# Reading a nanobody interface on ribosomal protein S6, one substitution at a time

The target is ribosomal protein S6 from Glaucocystis, a protein of the small ribosomal subunit; the chain used here may be one domain of it. The binder is a nanobody, a single antibody domain that makes contact mainly through three loops, CDR1, CDR2 and CDR3. Structures and outcomes alike are computed: every verdict on binding is inferred from predicted models, and nothing was measured.

Target sequence: MSITTLKKLQNLNDYETVYILKPDLTASSIMEDIQKYQSLLLEKGADKFIIQNRGKCELVNPVNKFTYGVYVQMNYKAEGKIISLLEKALRLNENVLRFLTIKK

The site is mostly a face of beta strands. Its middle is greasy, with target residues Val18, Ile20, Leu100 and Ile102, and Tyr71 adds an aromatic ring. Charge surrounds this patch: Glu16 and Glu58 are negative, while Arg54, Arg98, Lys103 and Lys104 are positive. The strands also offer backbone groups for hydrogen bonds.

Starting binder sequence: QVQLVETGGGLVQAGGSLRLSCVASGGTSSIWRMGWFRQAPGKERDFVAGIIILLGIKYYQDSVKGRFTISRDNAKNTVYLQMNSLKPEDTAVYYCKADVLLSIPLGVSGDVWGRGTLVTVSS

Binder residues are numbered sequentially along the chain shown, not by an antibody scheme. In the starting model, CDR1 supplies Trp32 and Arg33, CDR2 lays Ile52 through Tyr59 across the strands, and CDR3 meets Lys103 through the backbone of Ser109. Each trial below modifies the reference, meaning the best design so far.

1. The first substitution is Ser109Ile, in CDR3. Ser109 pairs backbone to backbone with the target's Lys103, and its side chain has no listed contact. Versus the reference, Ser109Ile is predicted to bind worse, so the reference stays as it is. The model does not place the variant reliably, so its new contacts cannot be read. Perhaps the bulkier isoleucine disturbs the loop, but the contacts do not settle it.

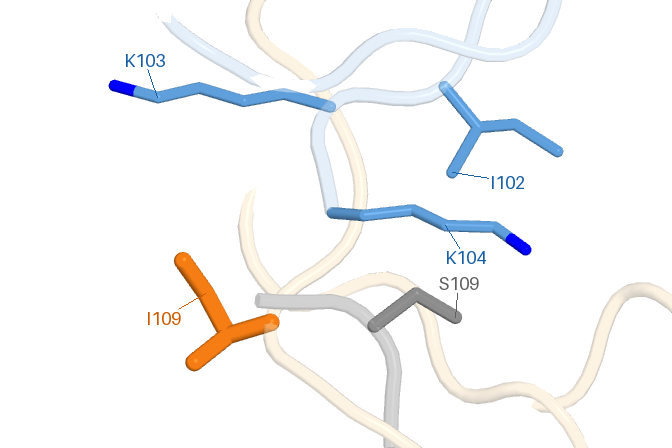
Ser109Ile, with the old side chain in gray, the new one in orange, and target residues Ile102, Lys103 and Lys104 in blue. These views use one predicted model apiece and draw its polar contacts as dashes; the description keeps to bonds found in a majority of the models.

2. This trial joins Arg33Ile in CDR1 with Leu106Phe in CDR3. Arg33 forms a salt bridge with the target's Glu16 and a hydrogen bond to Tyr71, though it also sits near the like-charged Lys104. Leu106 makes only marginal contact with Lys103. The thing to know about Arg33Ile/Leu106Phe is that it is predicted to weaken the interaction with the target; the reference is kept. No dependable pose emerges. Isoleucine cannot replace arginine's charge opposite Glu16, which may contribute, but the pair does not show which substitution matters.

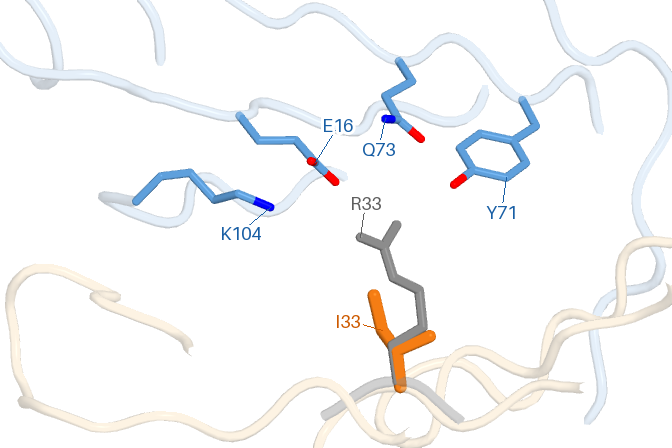
Arg33Ile, laid onto the earlier design's pose, with target residues Glu16, Tyr71, Gln73 and Lys104.

3. Here Trp32Tyr in CDR1 is combined with Gly107Glu in CDR3. Trp32 lies against the target's Leu100 and Ile102, while Gly107 has no steady contact with the target. Trp32Tyr/Gly107Glu: a much better binder, by prediction. Both substitutions are carried forward. Tyr32 keeps its contact with Ile102, and Glu107 now packs against Lys103 and forms a salt bridge with it. Nearby, Leu106 and Val108 take over the backbone pairing with Lys103 that Ser109 gives up, and Leu55 reaches Ile20. The new opposite-charge contact is a plausible contributor, but neither substitution can be credited alone.

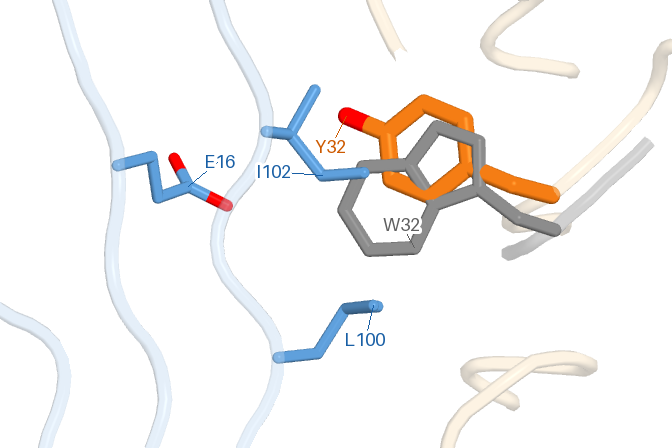
Trp32Tyr, with target residues Glu16, Leu100 and Ile102.

4. The next substitution, Ile57Leu, falls in CDR2. Ile57 nestles among the target's Ile20, Cys57 and Tyr71. The entry for Ile57Leu reads: binder likely much looser than the reference, which therefore stands. The new leucine has no trustworthy placement. Leucine is as greasy as isoleucine and the same size, so the likely issue is its different branching, which suggests that shape matters in this spot.

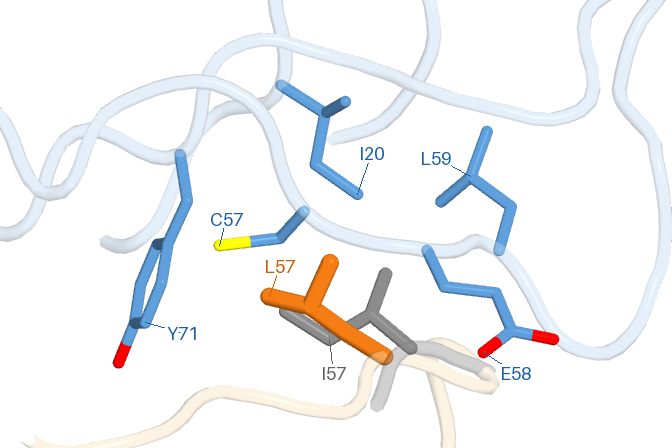
Ile57Leu, with target residues Ile20, Cys57, Glu58, Leu59 and Tyr71.

5. Arg33Leu returns to CDR1, this time as a single substitution. In the current reference, Arg33 holds its salt bridge with the target's Glu16 and remains close to Lys104. Introduced into the reference, Arg33Leu is predicted to produce a large loss in binding, and it is not adopted. The variant's contacts cannot be read with confidence. The simplest inference is that a neutral, greasy side chain leaves Glu16 without its opposite charge.

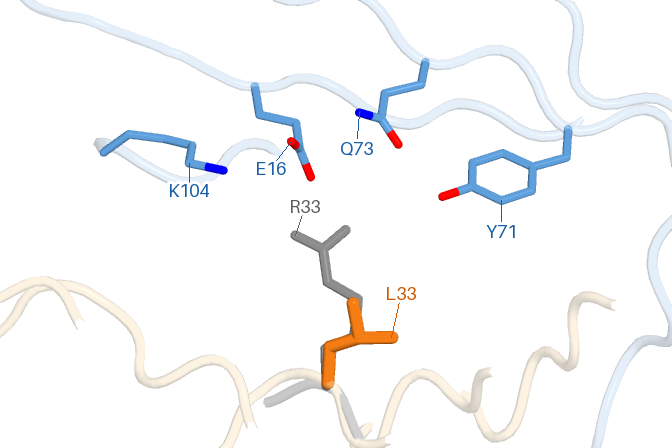
Arg33Leu, laid onto the earlier design's pose, with target residues Glu16, Tyr71, Gln73 and Lys104.

6. Glu107Trp tests the CDR3 position that gained a glutamate in trial 3. Glu107 packs against the target's Lys103 and forms a salt bridge with it. Versus the reference, Glu107Trp is predicted to bind far worse, so Glu107 remains. The model gives no settled position for the tryptophan. Tryptophan is large and uncharged, so the loss of the negative charge facing Lys103 is a likely factor.

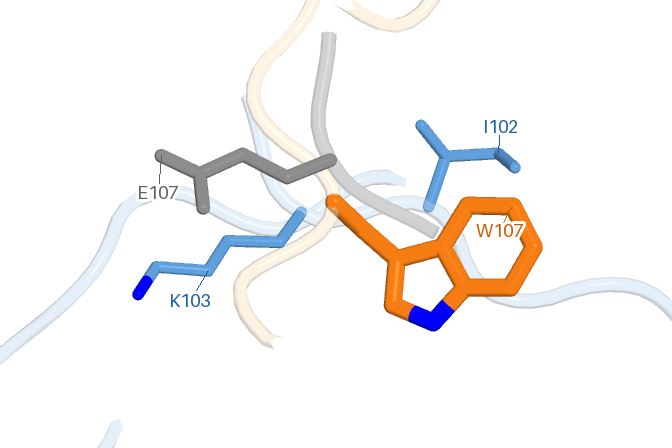
Glu107Trp, laid onto the earlier design's pose, with target residues Ile102 and Lys103.

7. Lys58Ile is a CDR2 substitution. Lys58 pairs backbone to backbone with the target's Glu58, and its side chain rests against Glu58 and Val60. The thing to know about Lys58Ile is that it is predicted to strengthen the interaction with the target, and it joins the reference. Ile58 keeps the same listed contacts, so they do not explain the gain. A greasy side chain may simply suit Val60 better, but that is a tentative reading.

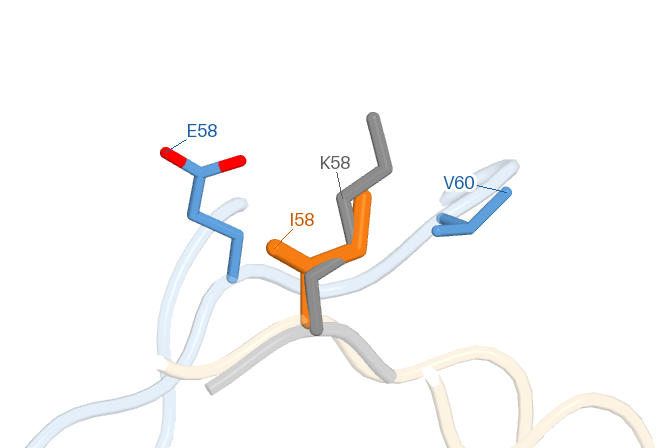
Lys58Ile, with target residues Glu58 and Val60.

8. Glu107Trp now comes back together with its CDR3 neighbor, Val108Ile. In this reference Glu107 still packs against the target's Lys103, though its salt bridge is no longer listed; Val108 pairs with Lys103 through the backbone and touches Lys104. Glu107Trp/Val108Ile: a much worse binder, by prediction, and neither substitution is retained. Trp107 moves onto Ile102 and pairs with Lys103 through its backbone, while Ile108 packs against Lys103. Leu106 loses its backbone bond to Lys103, and Leu55 loses Ile20. Removing the negative charge near Lys103 may again hurt, but the part played by Val108Ile is unresolved.

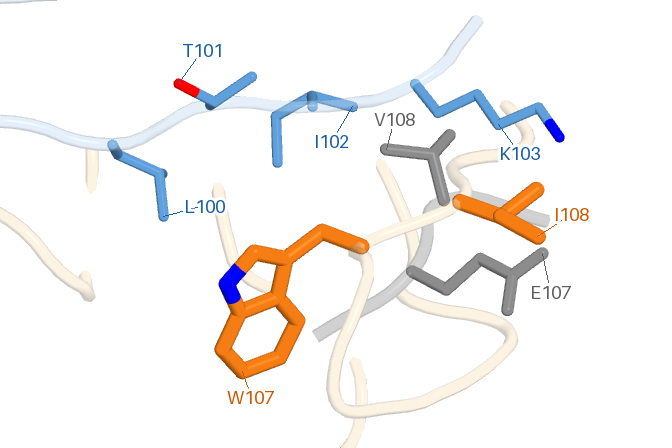
Glu107Trp and Val108Ile, with the old binder laid onto the new pose and target residues Leu100, Thr101, Ile102 and Lys103.

9. Tyr59Asp sits at the end of the CDR2 contact stretch. Tyr59 packs against the target's Tyr71, one aromatic residue against another. The entry for Tyr59Asp reads: binder likely much looser than the reference, which does not change. No reliable new contact can be described. Aspartate is small and charged, so it probably cannot replace the broad aromatic surface that tyrosine offers Tyr71.

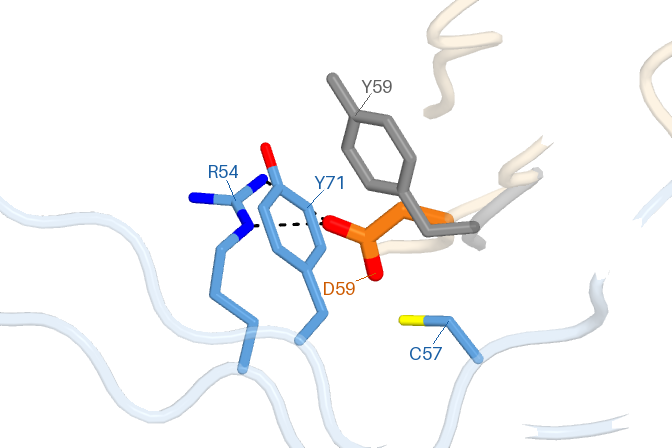
Tyr59Asp, with target residues Arg54, Cys57 and Tyr71.

10. Glu107Asp keeps the negative charge in CDR3 but shortens the side chain. Glu107 packs against the target's Lys103. Introduced into the reference, Glu107Asp is predicted to produce a loss in binding, so glutamate stays. Asp107 still packs against Lys103 and adds a backbone bond to it. Ser109 regains its own backbone bond to Lys103, but Leu106 and Val108 lose theirs, and Val108 leaves Lys104. The shorter side chain may fit this loop arrangement less well; charge alone does not appear to be enough.

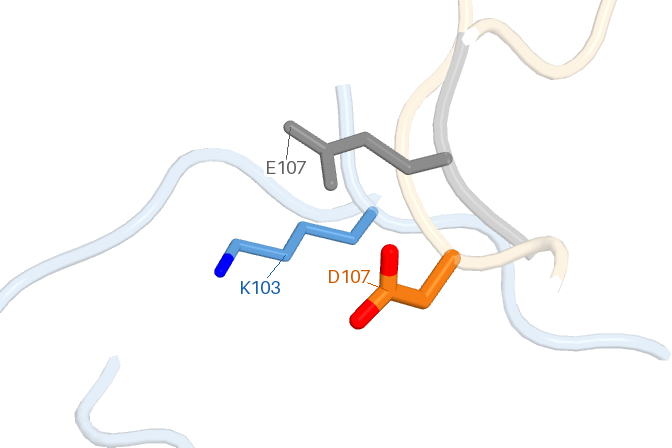
Glu107Asp, with target residue Lys103.

11. Two CDR2 substitutions are made together: Leu55Phe and Tyr59Arg. Leu55 packs among the target's Val18, Ile20, Arg98, Phe99 and Leu100, and its backbone bonds to Arg98. Tyr59 lies against Tyr71. Versus the reference, Leu55Phe/Tyr59Arg is predicted to bind far worse, and neither is kept. The pose is too uncertain to give new contacts. Phenylalanine's extra bulk and the loss of the aromatic ring at position 59 are both possible causes, and this trial cannot separate them.

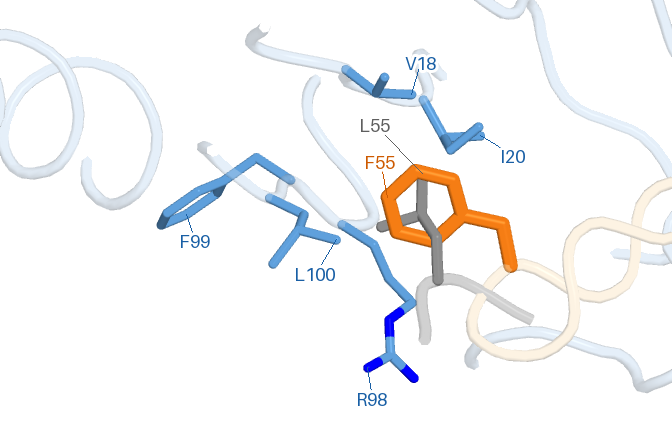
Leu55Phe, with target residues Val18, Ile20, Arg98, Phe99 and Leu100.

12. Ile31Leu lies in CDR1, just before Tyr32. Ile31 has no steady contact with the target. The thing to know about Ile31Leu is that it is predicted to strengthen the interaction with the target, so Leu31 enters the reference. Leu31 makes no steady contact either. The changes appear beside it: Tyr32 gains a hydrogen bond to Glu16 and packs against Leu100, and Arg33 regains a hydrogen bond to Tyr71, while Val108 gives up Lys104. The benefit is therefore probably indirect, by way of the neighboring residues.

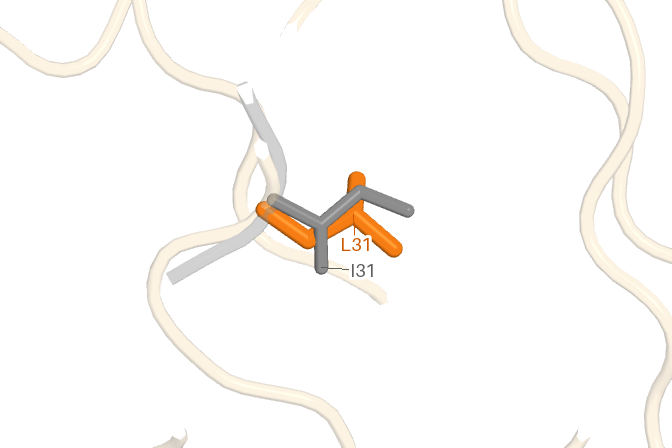
Ile31Leu, where no target residue is close enough to be drawn.

13. Tyr32Glu addresses the residue next door. Tyr32 hydrogen-bonds to the target's Glu16 and packs against Glu16, Leu100 and Ile102. Tyr32Glu: a much worse binder, by prediction, so Tyr32 is retained. The glutamate's contacts cannot be assigned. It lacks the aromatic surface that tyrosine lays against Leu100 and Ile102, which is a likely reason for the loss.

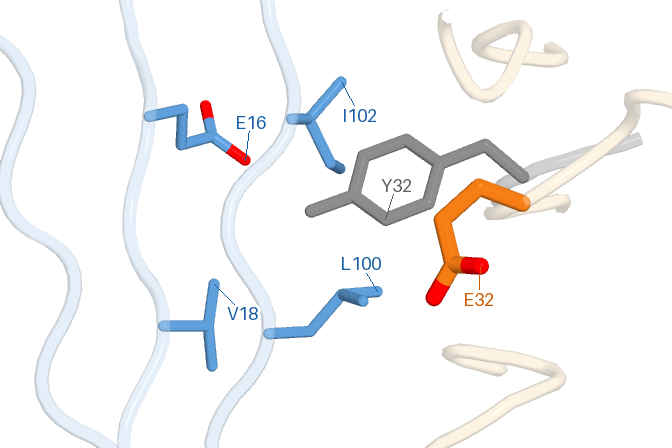
Tyr32Glu, with target residues Glu16, Val18, Leu100 and Ile102.

14. Arg33Tyr in CDR1 is paired with Ile57Lys in CDR2. Arg33 has its salt bridge with the target's Glu16 and hydrogen bonds to Tyr71 and Gln73, despite the nearby positive charges of Arg54 and Lys104. Ile57 packs against Ile20, Cys57 and Tyr71. The entry for Arg33Tyr/Ile57Lys reads: binder likely much looser than the reference, which is left intact. Neither new side chain is placed dependably. One substitution removes a charge facing Glu16 and the other puts a charge into a greasy contact; either could do harm, and their shares are unknown.

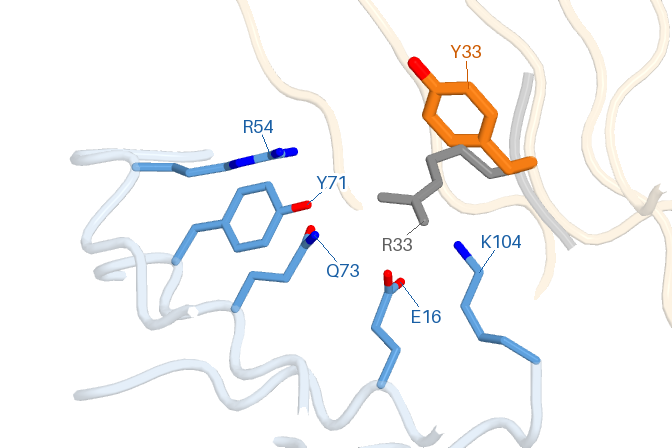
Arg33Tyr, laid onto the earlier design's pose, with target residues Glu16, Arg54, Tyr71, Gln73 and Lys104.

15. Ile52Leu and Leu55Asn both alter CDR2. Ile52 packs against the target's Val18 and Tyr71, while Leu55 fills the greasy area around Val18, Ile20, Phe99 and Leu100, also touching Arg98. Introduced into the reference, Ile52Leu/Leu55Asn is predicted to produce a large loss in binding, and both original residues stay. The new contacts remain unreadable. Polar asparagine is a poor match for greasy surroundings, a likely contributor, though Ile52Leu is not tested separately.

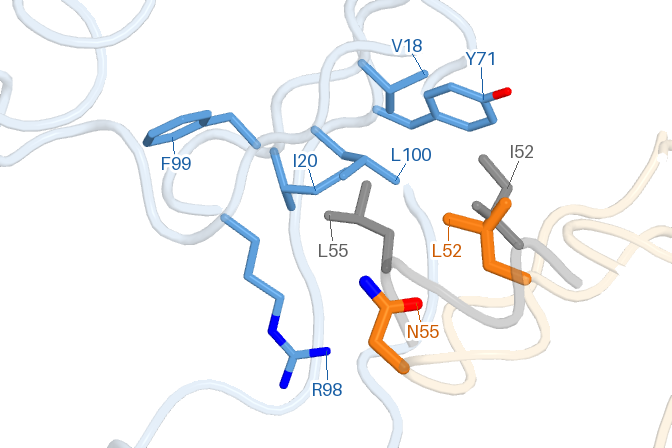
Leu55Asn and Ile52Leu, laid onto the earlier design's pose, with target residues Val18, Ile20, Tyr71, Arg98, Phe99 and Leu100.

16. Tyr32Lys places a positive charge near the target's Glu16. The tyrosine it replaces bonds to Glu16 and packs against Glu16, Leu100 and Ile102. Versus the reference, Tyr32Lys is predicted to bind far worse, and it is set aside. Lys32 keeps only a faint contact with Ile102; Arg33 loses its hydrogen bond to Gln73, and Leu55 loses Ile20. As with glutamate here, the missing aromatic surface is the likely problem, and an opposite charge near Glu16 does not make up for it.

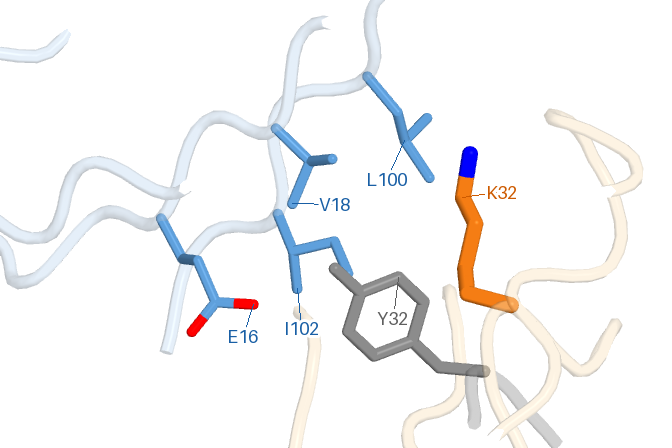
Tyr32Lys, with target residues Glu16, Val18, Leu100 and Ile102.

17. Ile57Leu reappears in CDR2, now with Tyr59Phe. Ile57 packs against the target's Ile20, Cys57 and Tyr71, and Tyr59 against Tyr71. The thing to know about Ile57Leu/Tyr59Phe is that it is predicted to weaken the interaction with the target greatly; the reference holds. No firm new contacts are available. Ile57Leu alone already gave a large predicted loss in trial 4, so it may account for this one, and the effect of removing only tyrosine's hydroxyl remains open.

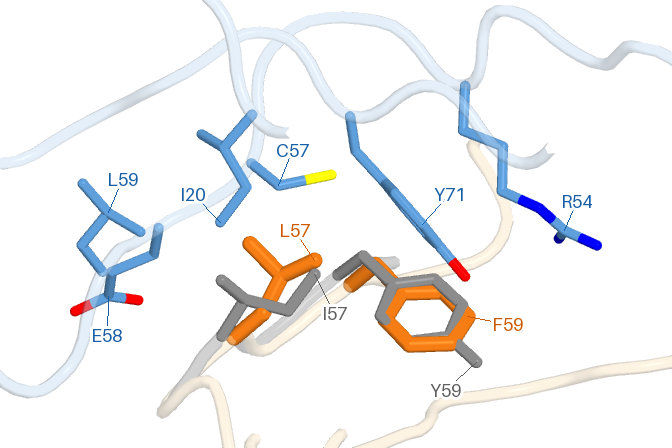
Ile57Leu and Tyr59Phe, with target residues Ile20, Arg54, Cys57, Glu58, Leu59 and Tyr71.

The overall best design is the one reached in trial 12. It carries Ile31Leu, Trp32Tyr, Lys58Ile and Gly107Glu, and is predicted to bind far better than the starting design.

Final binder sequence: QVQLVETGGGLVQAGGSLRLSCVASGGTSSLYRMGWFRQAPGKERDFVAGIIILLGIIYYQDSVKGRFTISRDNAKNTVYLQMNSLKPEDTAVYYCKADVLLSIPLEVSGDVWGRGTLVTVSS

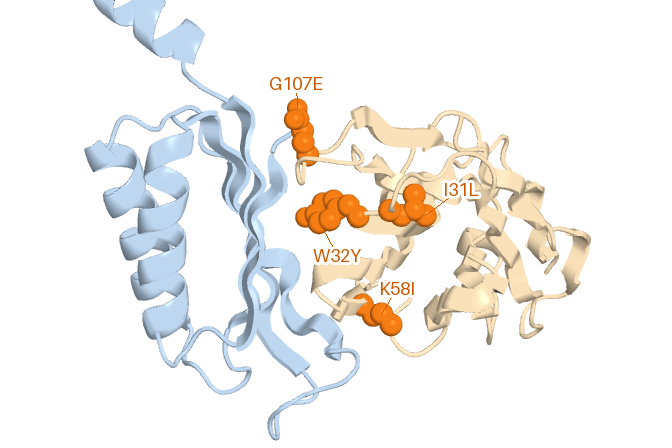
The whole final complex, with the target in pale blue, the binder in pale orange, and the side chains that differ from the start as orange spheres.

What this target wants from a binder

The predictions favor a greasy CDR2 surface with charged or polar contacts around it. Binder residues Ile52, Leu54, Leu55 and Ile57 cover the target's hydrophobic strands and Tyr71. Position 57 is the clearest case: even leucine is predicted to cost a great deal, so both greasiness and shape seem to count. At position 55, phenylalanine and asparagine both appear only in losing pairs, so leucine is the safer choice rather than a proven need. At position 58, isoleucine is favored over lysine, while the backbone pairing with the target's Glu58 stays in place.

Position 32 favors tyrosine, which can pack against Leu100 and Ile102 and bond to Glu16; glutamate and lysine both fare badly there. Position 33 favors arginine opposite Glu16, with leucine the clearest evidence against a neutral replacement. Position 59 favors an aromatic residue against Tyr71: aspartate alone is predicted to be much worse, while phenylalanine was never tried by itself.

In CDR3, the predictions favor glutamate at position 107, near Lys103. Aspartate and tryptophan both look worse, and the backbone contacts around that lysine deserve protection. Ser109Ile is also disfavored, for reasons the contacts leave unclear. Finally, Ile31Leu shows that a residue with no steady contact of its own can still matter, apparently by changing how its neighbors meet the target.